The target is a DUF4911 domain-containing protein from Veillonella intestinalis.

Target sequence: MDESYVYFKISPTHTNYVNRILEGYEYLGVMTTLQRAEGLCMVRSTFDTAPLVRQVLGSLDIELTFLEVDQIHDF

Starting antibody Fv, numbered sequentially along each chain: VH: QVQLQESGPGLVKPSETLSLTCTVSGYSITKLGRWNWIRQPFGKGLEWMGYINSEGDTIFNPSLKNRVTISRDTSKNQFSLKLSSVTAADTAVYYCARSGNLNYFPYWGQGTTVTVSS VL: DIQMTQSPSSLSASVGDRVTITCRASQDISYELNWYQQKPGKAPKLLIYYASNLESGVPSRFSGSGSGTDYTFTISSLQPEDIATYFCQQGYRLPLTFGGGTKLEIK

Predicted structure:
Amino acid sequence: MDESYVYFKISPTHTNYVNRILEGYEYLGVMTTLQRAEGLCMVRSTFDTAPLVRQVLGSLDIELTFLEVDQIHDF
Amino acid sequence: QVQLQESGPGLVKPSETLSLTCTVSGYSITKLGRWNWIRQPFGKGLEWMGYINSEGDTIFNPSLKNRVTISRDTSKNQFSLKLSSVTAADTAVYYCARSGNLNYFPYWGQGTTVTVSS
Amino acid sequence: DIQMTQSPSSLSASVGDRVTITCRASQDISYELNWYQQKPGKAPKLLIYYASNLESGVPSRFSGSGSGTDYTFTISSLQPEDIATYFCQQGYRLPLTFGGGTKLEIK
């Protein structure tokens, strides 16, 4: 099974909201909070679904910044 | 209707600081959005300079080597660009633009030309 | 940084022609590719966002497609008012970067 990770940062106050949105789409992947205080999050997805995950997350009415794997090691 | 308008001096001397202001109307800069500066040298491509987001956080293009500062005045619904130590290479049309999390630009100012000349 | 290679740099076509412009990114940008039209003396105007979505008010003769590193912008039937320079732009990773532009003229 292929795996594609979508990393992003949000205000910690929005973590539950984002998790609930992703739970409504069972096929998009599972969200994990990597660093709670920093709002650093990850969605484990597939190559085919990761673009849709990014589109859904980026369209939310909250400030959200996408990160690449080389950017998460700086947290 | 979100509208953006650049203002500032059209002529700046080499080694000085370029300073521009973008006035936003029809939308509060403290609401969701990223408030960008983009420039275009005459006859050349567009260069993204950086943004300030709704929370006041800034991110700058590393190619500008820390010469860029972007700030805001929420009471005037304005955000501003400062570019230090300018040279003739900084002569361009400067645009302000709004983007969201997916970083595309549906709203632009009309642009203002800044010439760097002694 | 993600380099955007746009081709051709200039293009001349007749009214009614199908026009195609391409953009290649130096890495996968996951559909986060946008297209702008810029007329002389004006700011760029967003036409297409996220590879294929038509911005509100943009004529349906404009379209976009592609995935991964390769993206295409098409005007299905060229009109006189489509004389402009067209730019692609990736929104995937900072710094945001633009293609070099395609100057489109009518024969």
């Amino acid at each position: 099974m292929d795996e594609s990770y979508v990393y992003f940062k949000i205000s910690p106050t929005h973590t539950n909201y984002v998790n609930r949105i992703l739970e409504g789409y069972e096929y998009l992947g599972v969200m994990t909070t990597l660093q709670r205080a920093e709002g650093l999050c990850m969605v484990r997805s597939t190559f085919d679904t990761a673009p849709l995950v990014r589109q859904v997350l980026g369209s939310l009415d909250i400030e959200l910044t996408f990160l690449e794997v080389d950017q998460i090691h700086d947290f | 209707q979100v509208q953006l308008q650049e203002s500032g001096p059209g002529l700046v001397k080499p080694s000085e600081t370029l300073s521009l202001t973008c006035t936003v109307s029809g939308y509060s800069i403290t609401k969701l959005g990223r408030w960008n500066w983009i420039r275009q040298p005459f006859g050349k491509g567009l260069e993204w300079m950086g943004y300030i987001n709704s929370e006041g956080d800034t991110i700058f293009n590393p190619s500008l080597k820390n010469r860029v500062t972007i700030s805001r005045d929420t009471s005037k619904n304005q955000f501003s660009l400062k570019l230090s130590s300018v040279t003739a290479a900084d002569t361009a049309v400067y645009y302000c633009a709004r983007s969201g999390n997916l970083n595309y630009f549906p709203y632009w100012g009309q642009g203002t030309t800044v010439t760097v000349s002694s | 940084d993600i380099q955007m290679t746009q081709s051709p740099s200039s293009l001349s076509a007749s009214v009614g022609d199908r026009v195609t412009i391409t953009c290649r990114a130096s890495q996968d940008i996951s559909y986060e590719l946008n297209w702008y039209q810029q007329k002389p003396g004006k700011a760029p105007k967003l036409l297409i966002y996220y590879a294929s979505n038509l911005e509100s008010g943009v004529p349906s003769r404009f379209s976009g497609s592609g995935s991964g590193t390769d993206y295409t912008f098409t005007i299905s039937s060229l009109q006189p008012e489509d004389i402009a320079t067209y730019f692609c732009q990736q929104g995937y990773r900072l710094p945001l970067t633009f293609g070099g532009g395609t100057k489109l003229e009518i024969k």

All structures here are computed rather than measured, so every effect on binding is a prediction.

The first variant carries light-chain Glu32Met, in CDR-L1, and ranks about level with the starting design, which remains the template for further substitutions. Glutamate forms a salt bridge with target Arg54, whereas methionine only grazes that residue. Since the charge pair can go at no evident cost, it probably contributes little net benefit, as is common for salt bridges that compete with water.

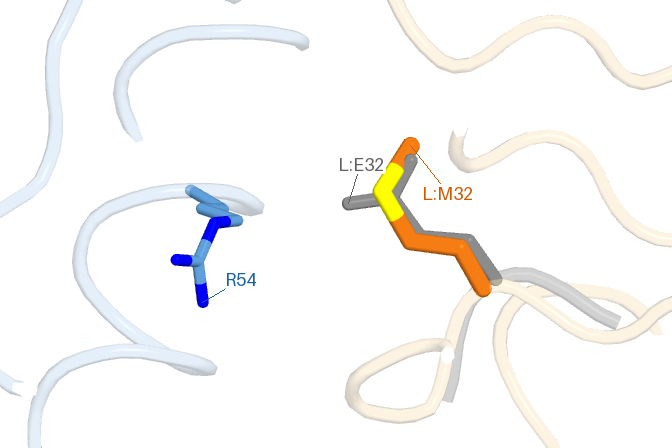
Light-chain Glu32Met beside target Arg54, with the old side chain in gray, the new one in orange and the target in blue. Only one of the repeated predictions is pictured each time, with dashes for its possible hydrogen bonds; the text goes by what most predictions agree on, which may be fewer bonds.

Heavy-chain Gly33Arg in CDR-H1, paired with light-chain Tyr50Phe in CDR-L2, leaves predicted affinity essentially unchanged. The glycine lies at the edge of target Glu63, but arginine finds no lasting partner despite its complementary charge. Phenylalanine gives up the tyrosine's hydrogen bond to the backbone of target Pro51 while resting against Pro51 and Gln55, suggesting that the ring matters more than the hydroxyl. Neither substitution is kept.

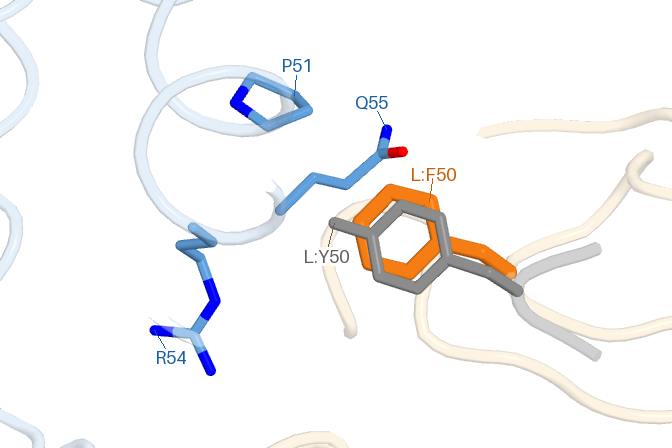
Light-chain Tyr50Phe with target Pro51, Arg54 and Gln55.

With heavy-chain Leu102Asp, in CDR-H3, the design ranks far worse than the template. Leucine lies against target Gly58, where the absence of a side chain leaves the helix surface accessible. The variant cannot be placed reliably on the target, so its contacts are unknown. A likely explanation is that aspartate removes nonpolar packing and brings a charge to a surface that cannot compensate for it.

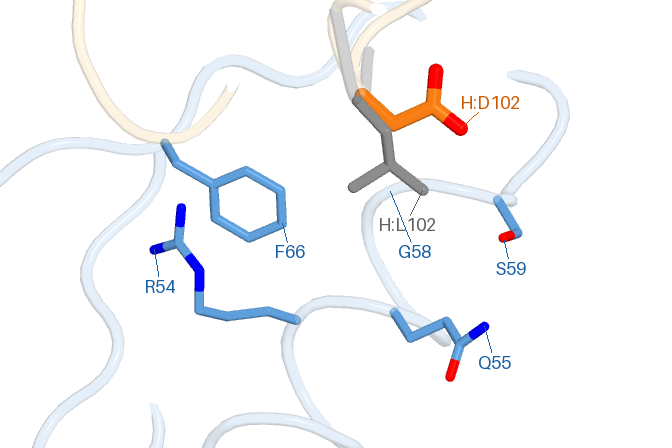
Heavy-chain Leu102Asp, laid onto the template's pose, near target Gln55, Gly58 and Phe66.

Heavy-chain Leu32Phe, in CDR-H1, is predicted to bind more tightly and becomes the template. Both side chains cover target loop residues Asp61, Ile62 and Glu63, but the broader aromatic ring may fit them more fully. Nearby, heavy-chain Asn101 shifts a hydrogen bond from the backbone of target Gly58 to that of Leu60, and heavy-chain Glu55 loses contact with target Glu63.

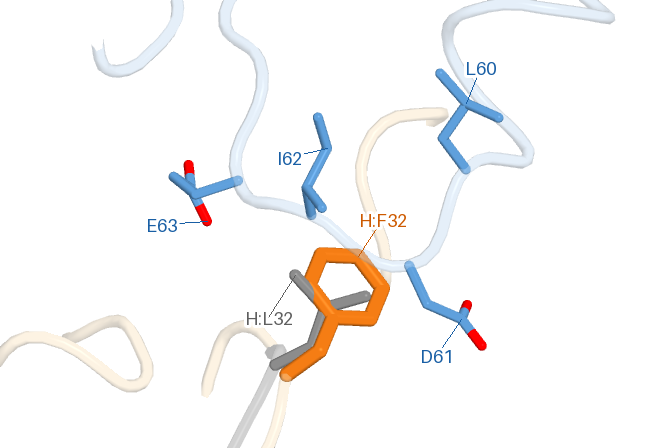
Heavy-chain Leu32Phe against target Leu60, Asp61, Ile62 and Glu63.

When heavy-chain Asn101Leu in CDR-H3 is combined with light-chain Arg93Asp in CDR-L3, predicted affinity falls sharply. In the template, the asparagine amide hydrogen-bonds to the backbone of target Leu60, Ile62 and Leu64, and the arginine forms a salt bridge with target Asp70. Leucine cannot supply those hydrogen bonds, while aspartate would face the negative charges of target Glu68 and Asp70. Either could be responsible, and the variant yields no dependable binding geometry to examine.

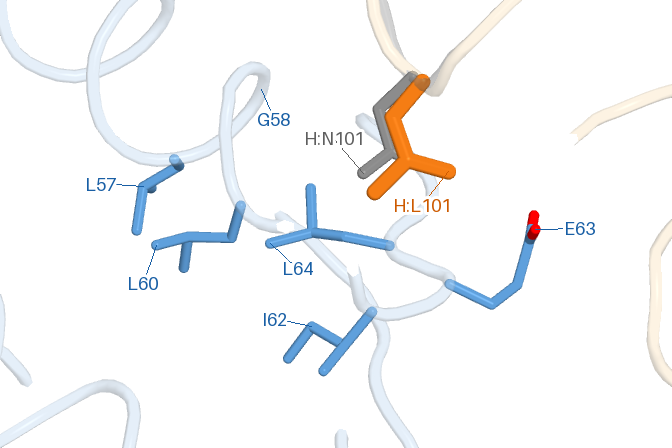
Heavy-chain Asn101Leu, superimposed on the template's pose, with target Gly58, Leu60, Ile62 and Leu64.

A variant bearing heavy-chain Asn101Pro and, in CDR-L1, light-chain Ser30Thr is far inferior by the score. Its position on the target is uncertain. The serine only brushes target Pro51 and Arg54, and threonine is a conservative replacement. Proline, by contrast, removes the amide that engages the target backbone and constrains CDR-H3, making it the likelier cause, although the two are not separated.

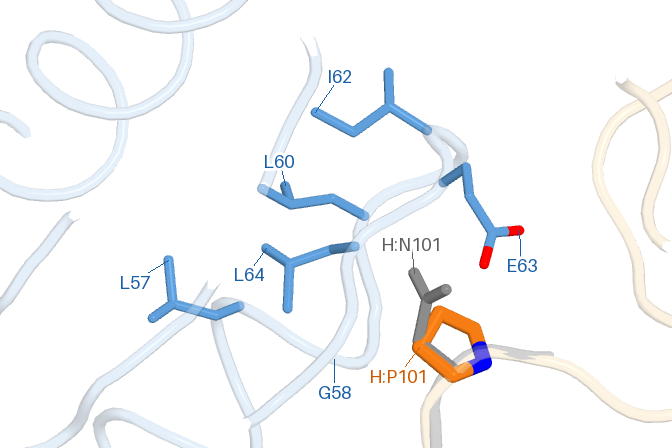
Heavy-chain Asn101Pro, placed in the template's pose, near target Gly58, Leu60, Ile62 and Leu64.

Light-chain Ser30Phe and Glu32Phe, both in CDR-L1, together rank better and enter the template. Where serine made little contact, light-chain Phe30 lies against target Glu3 and Arg54. Light-chain Phe32 trades the salt bridge for packing against target Arg54 and Phe66. Aromatic faces suit both the flat, charged end of arginine and another ring, which may explain the gain, though the credit belongs to the pair.

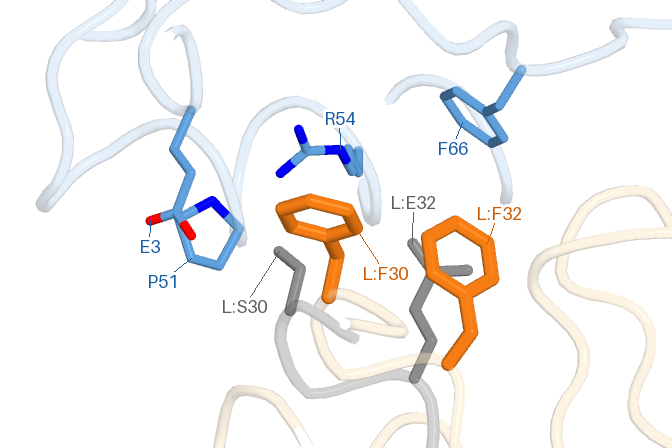
Light-chain Ser30Phe and Glu32Phe with target Glu3, Pro51, Arg54 and Phe66.

The next variant combines heavy-chain Arg34Gln and Asn101Ile with light-chain Asp28Tyr, and is predicted to bind much more weakly. No reliable complex emerges, so the explanation rests on the template. There, heavy-chain Arg34 in CDR-H1 forms a salt bridge with target Glu63 and a hydrogen bond to the backbone of target Leu64. Glutamine lacks the charge, and isoleucine lacks the asparagine's hydrogen-bonding amide. Removing light-chain Asp28 from the vicinity of target Glu3 might ease repulsion, but any such benefit is overwhelmed.

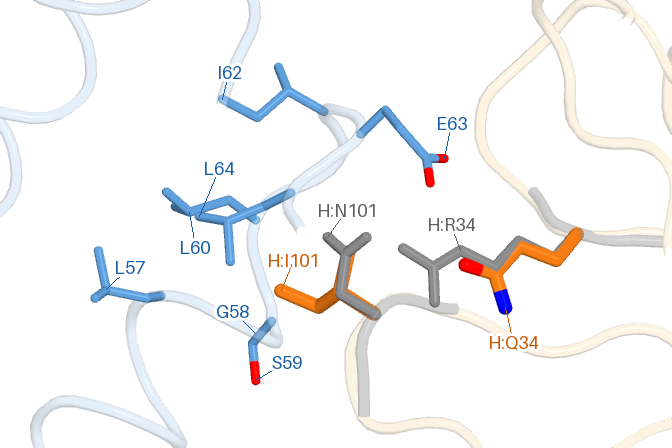
Heavy-chain Asn101Ile and Arg34Gln, laid onto the template's pose, with target Leu60, Ile62, Glu63 and Leu64.

Predicted affinity falls steeply with heavy-chain Tyr51His and Leu102Val plus light-chain Phe30His. Heavy-chain position 51, in CDR-H2, loses only a marginal contact with target Glu63. The shorter valine still reaches target Gly58 but no longer Gln55, which leucine touches in this template. Light-chain His30 loses the packing against target Glu3, yet stays against Arg54 and hydrogen-bonds to both Arg54 and Glu68. Reduced CDR-H3 packing is a plausible cause, but no single substitution can be blamed.

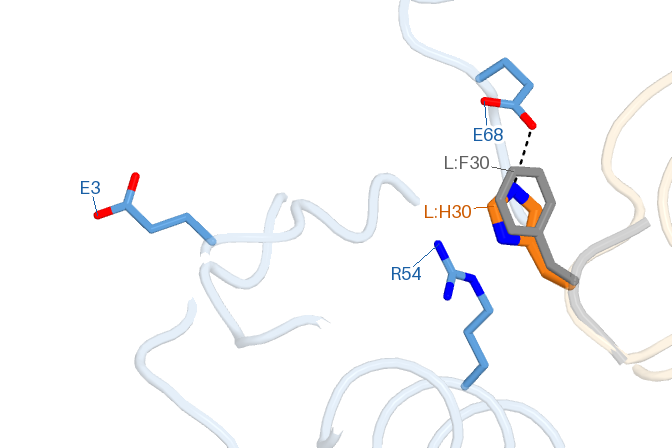
Light-chain Phe30His among target Glu3, Arg54 and Glu68.

Light-chain Tyr31Met in CDR-L1, together with light-chain Tyr50Phe, ranks about the same as the template and is not retained. Methionine takes over the contact with target Pro51, which seems to accept either nonpolar surface. Phenylalanine preserves the packing against target Pro51 and Gln55, and once again the hydrogen bond to the Pro51 backbone appears dispensable.

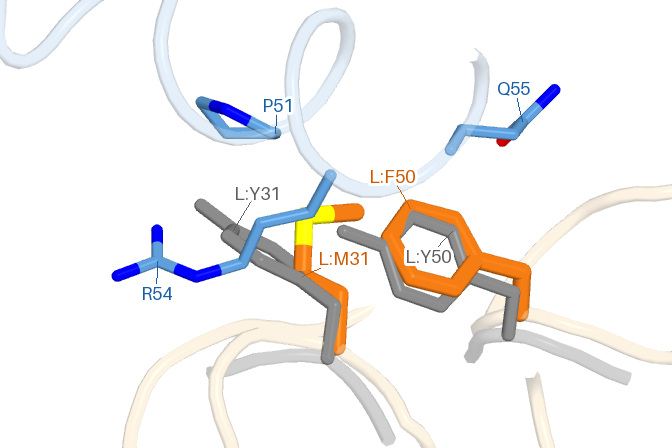
Light-chain Tyr50Phe and Tyr31Met with target Pro51, Arg54 and Gln55.

The combination of light-chain Phe30His, Tyr50Phe and Tyr92Val is superior by the score and becomes the template. In CDR-L3, valine still touches target Glu68 but cannot hydrogen-bond to it as tyrosine did. Light-chain His30 now provides such a bond while lying against target Arg54, and light-chain Phe50 adds Arg54 to its contacts. Heavy-chain Leu102 also reaches target Phe66, and light-chain Arg93 reaches target Gln71. The gain may reflect this collective repacking. It also suggests that histidine alone does not account for the earlier decline with heavy-chain Tyr51His and Leu102Val.

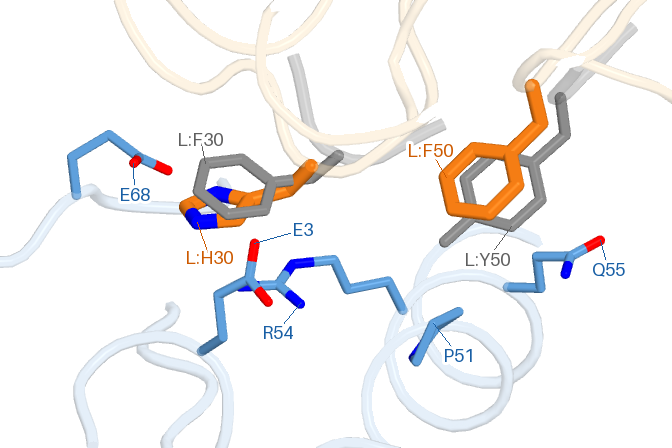
Light-chain Tyr50Phe and Phe30His with target Pro51, Arg54, Gln55 and Glu68.

Light-chain Asp28Gln, in CDR-L1, makes no appreciable difference to predicted affinity, and the template stands. Aspartate is only in fleeting contact with target Glu68. Glutamine hydrogen-bonds to target Glu3, as light-chain His30 now does too, while light-chain Val92 loses its contact with target Glu68. These changes may cancel, or bonds to Glu3 may simply be worth little.

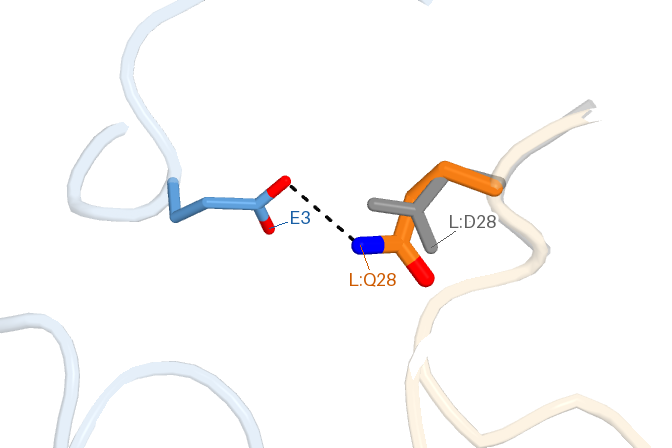
Light-chain Asp28Gln beside target Glu3.

Heavy-chain Arg34Lys with light-chain His30Tyr ranks far worse. Lysine preserves the salt bridge to target Glu63 but loses the hydrogen bond to the Leu64 backbone. Tyrosine stays against target Arg54 but loses the bond to Glu68. New hydrogen bonds from heavy-chain Ser54 to target Glu63 and from light-chain Gln27 to target Glu68 do not compensate. Conserving charge and aromatic character is apparently insufficient, perhaps because one or both positions need a particular hydrogen-bond geometry.

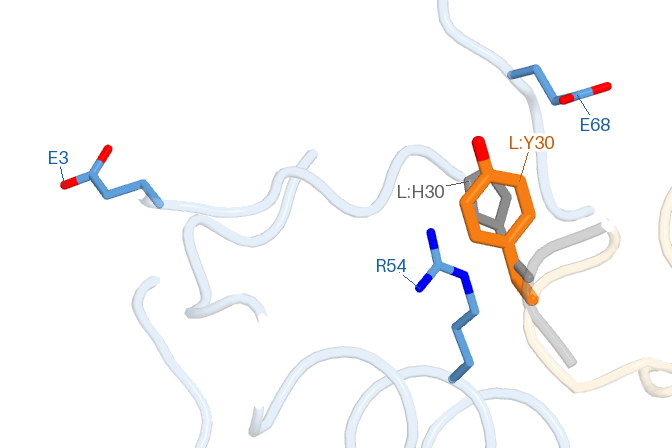
Light-chain His30Tyr with target Glu3, Arg54 and Glu68.

On its own, light-chain Val92His is predicted to bind more weakly than the template. Histidine keeps the contact with target Glu68 and adds a hydrogen bond to it, but heavy-chain Leu102 separates from target Phe66. That contact was also missing with tyrosine at light-chain position 92, so a ring here may hinder packing elsewhere. An added hydrogen bond does not guarantee a gain.

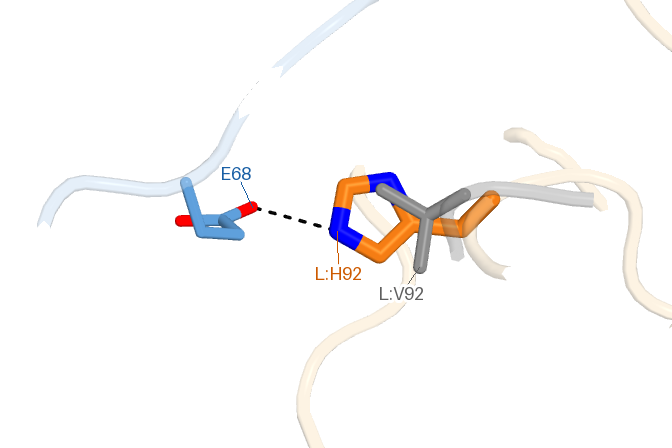
Light-chain Val92His beside target Glu68.

Heavy-chain Phe32Ala, accompanied by light-chain Asp28Thr and Phe50Tyr, is inferior by the score. Alanine touches target Asp61 but no longer Ile62 or Glu63. Threonine remains at the fringe of the interface, and tyrosine regains the bond to the backbone of target Pro51 while losing contact with Arg54. Reduced coverage of the target loop would fit the earlier advantage of phenylalanine over leucine, although this variant does not isolate it.

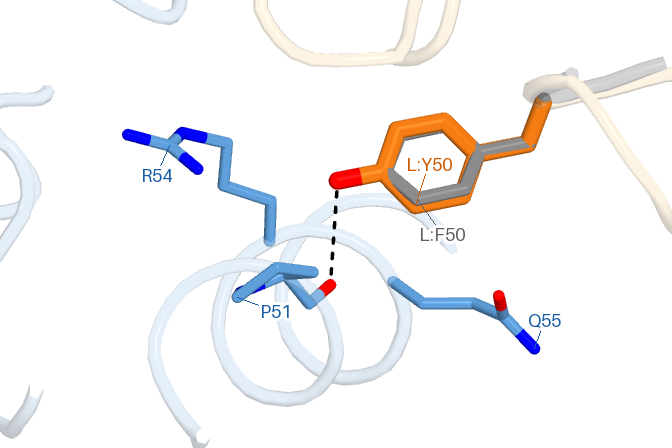
Light-chain Phe50Tyr with target Pro51, Arg54 and Gln55.

The best design overall thus carries heavy-chain Leu32Phe and light-chain Ser30His, Glu32Phe, Tyr50Phe and Tyr92Val. It ranks far better than the starting antibody, and its interface is predicted with confidence.

Final sequence: VH: QVQLQESGPGLVKPSETLSLTCTVSGYSITKFGRWNWIRQPFGKGLEWMGYINSEGDTIFNPSLKNRVTISRDTSKNQFSLKLSSVTAADTAVYYCARSGNLNYFPYWGQGTTVTVSS VL: DIQMTQSPSSLSASVGDRVTITCRASQDIHYFLNWYQQKPGKAPKLLIYFASNLESGVPSRFSGSGSGTDYTFTISSLQPEDIATYFCQQGVRLPLTFGGGTKLEIK

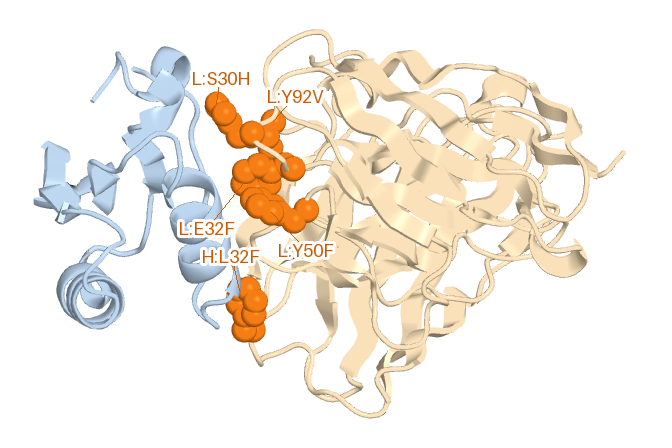
The whole final complex, with the target in pale blue, the antibody in pale orange and the side chains that differ from the start as orange spheres.

Against the target loop from Leu60 to Leu64, the predictions favor precise polar contacts beside broad packing. Heavy-chain Asn101 bonds to the loop's backbone, heavy-chain Arg34 engages target Glu63 and the Leu64 backbone, and heavy-chain Phe32 covers the loop with a ring. Heavy-chain Leu102 supplies a nonpolar surface for target Gly58 and Phe66. Every variant that replaces heavy-chain Arg34, Asn101 or Leu102 ranks far worse, although only Leu102Asp is tested alone.

Around target Pro51, Arg54 and Gln55, the predictions favor rings at light-chain positions 30, 32 and 50, with histidine, phenylalanine and phenylalanine in the best combination. That combination also places a compact valine at light-chain position 92 and keeps light-chain Arg93 opposite target Asp70. Light-chain positions 28 and 31 appear more tolerant. The changes to avoid are a negative charge at heavy-chain position 102, histidine in place of light-chain Val92 and, on less direct evidence, shortening the heavy-chain packing residues, giving up the heavy-chain bonds to the target backbone, or setting an acidic side chain against target Glu68 and Asp70.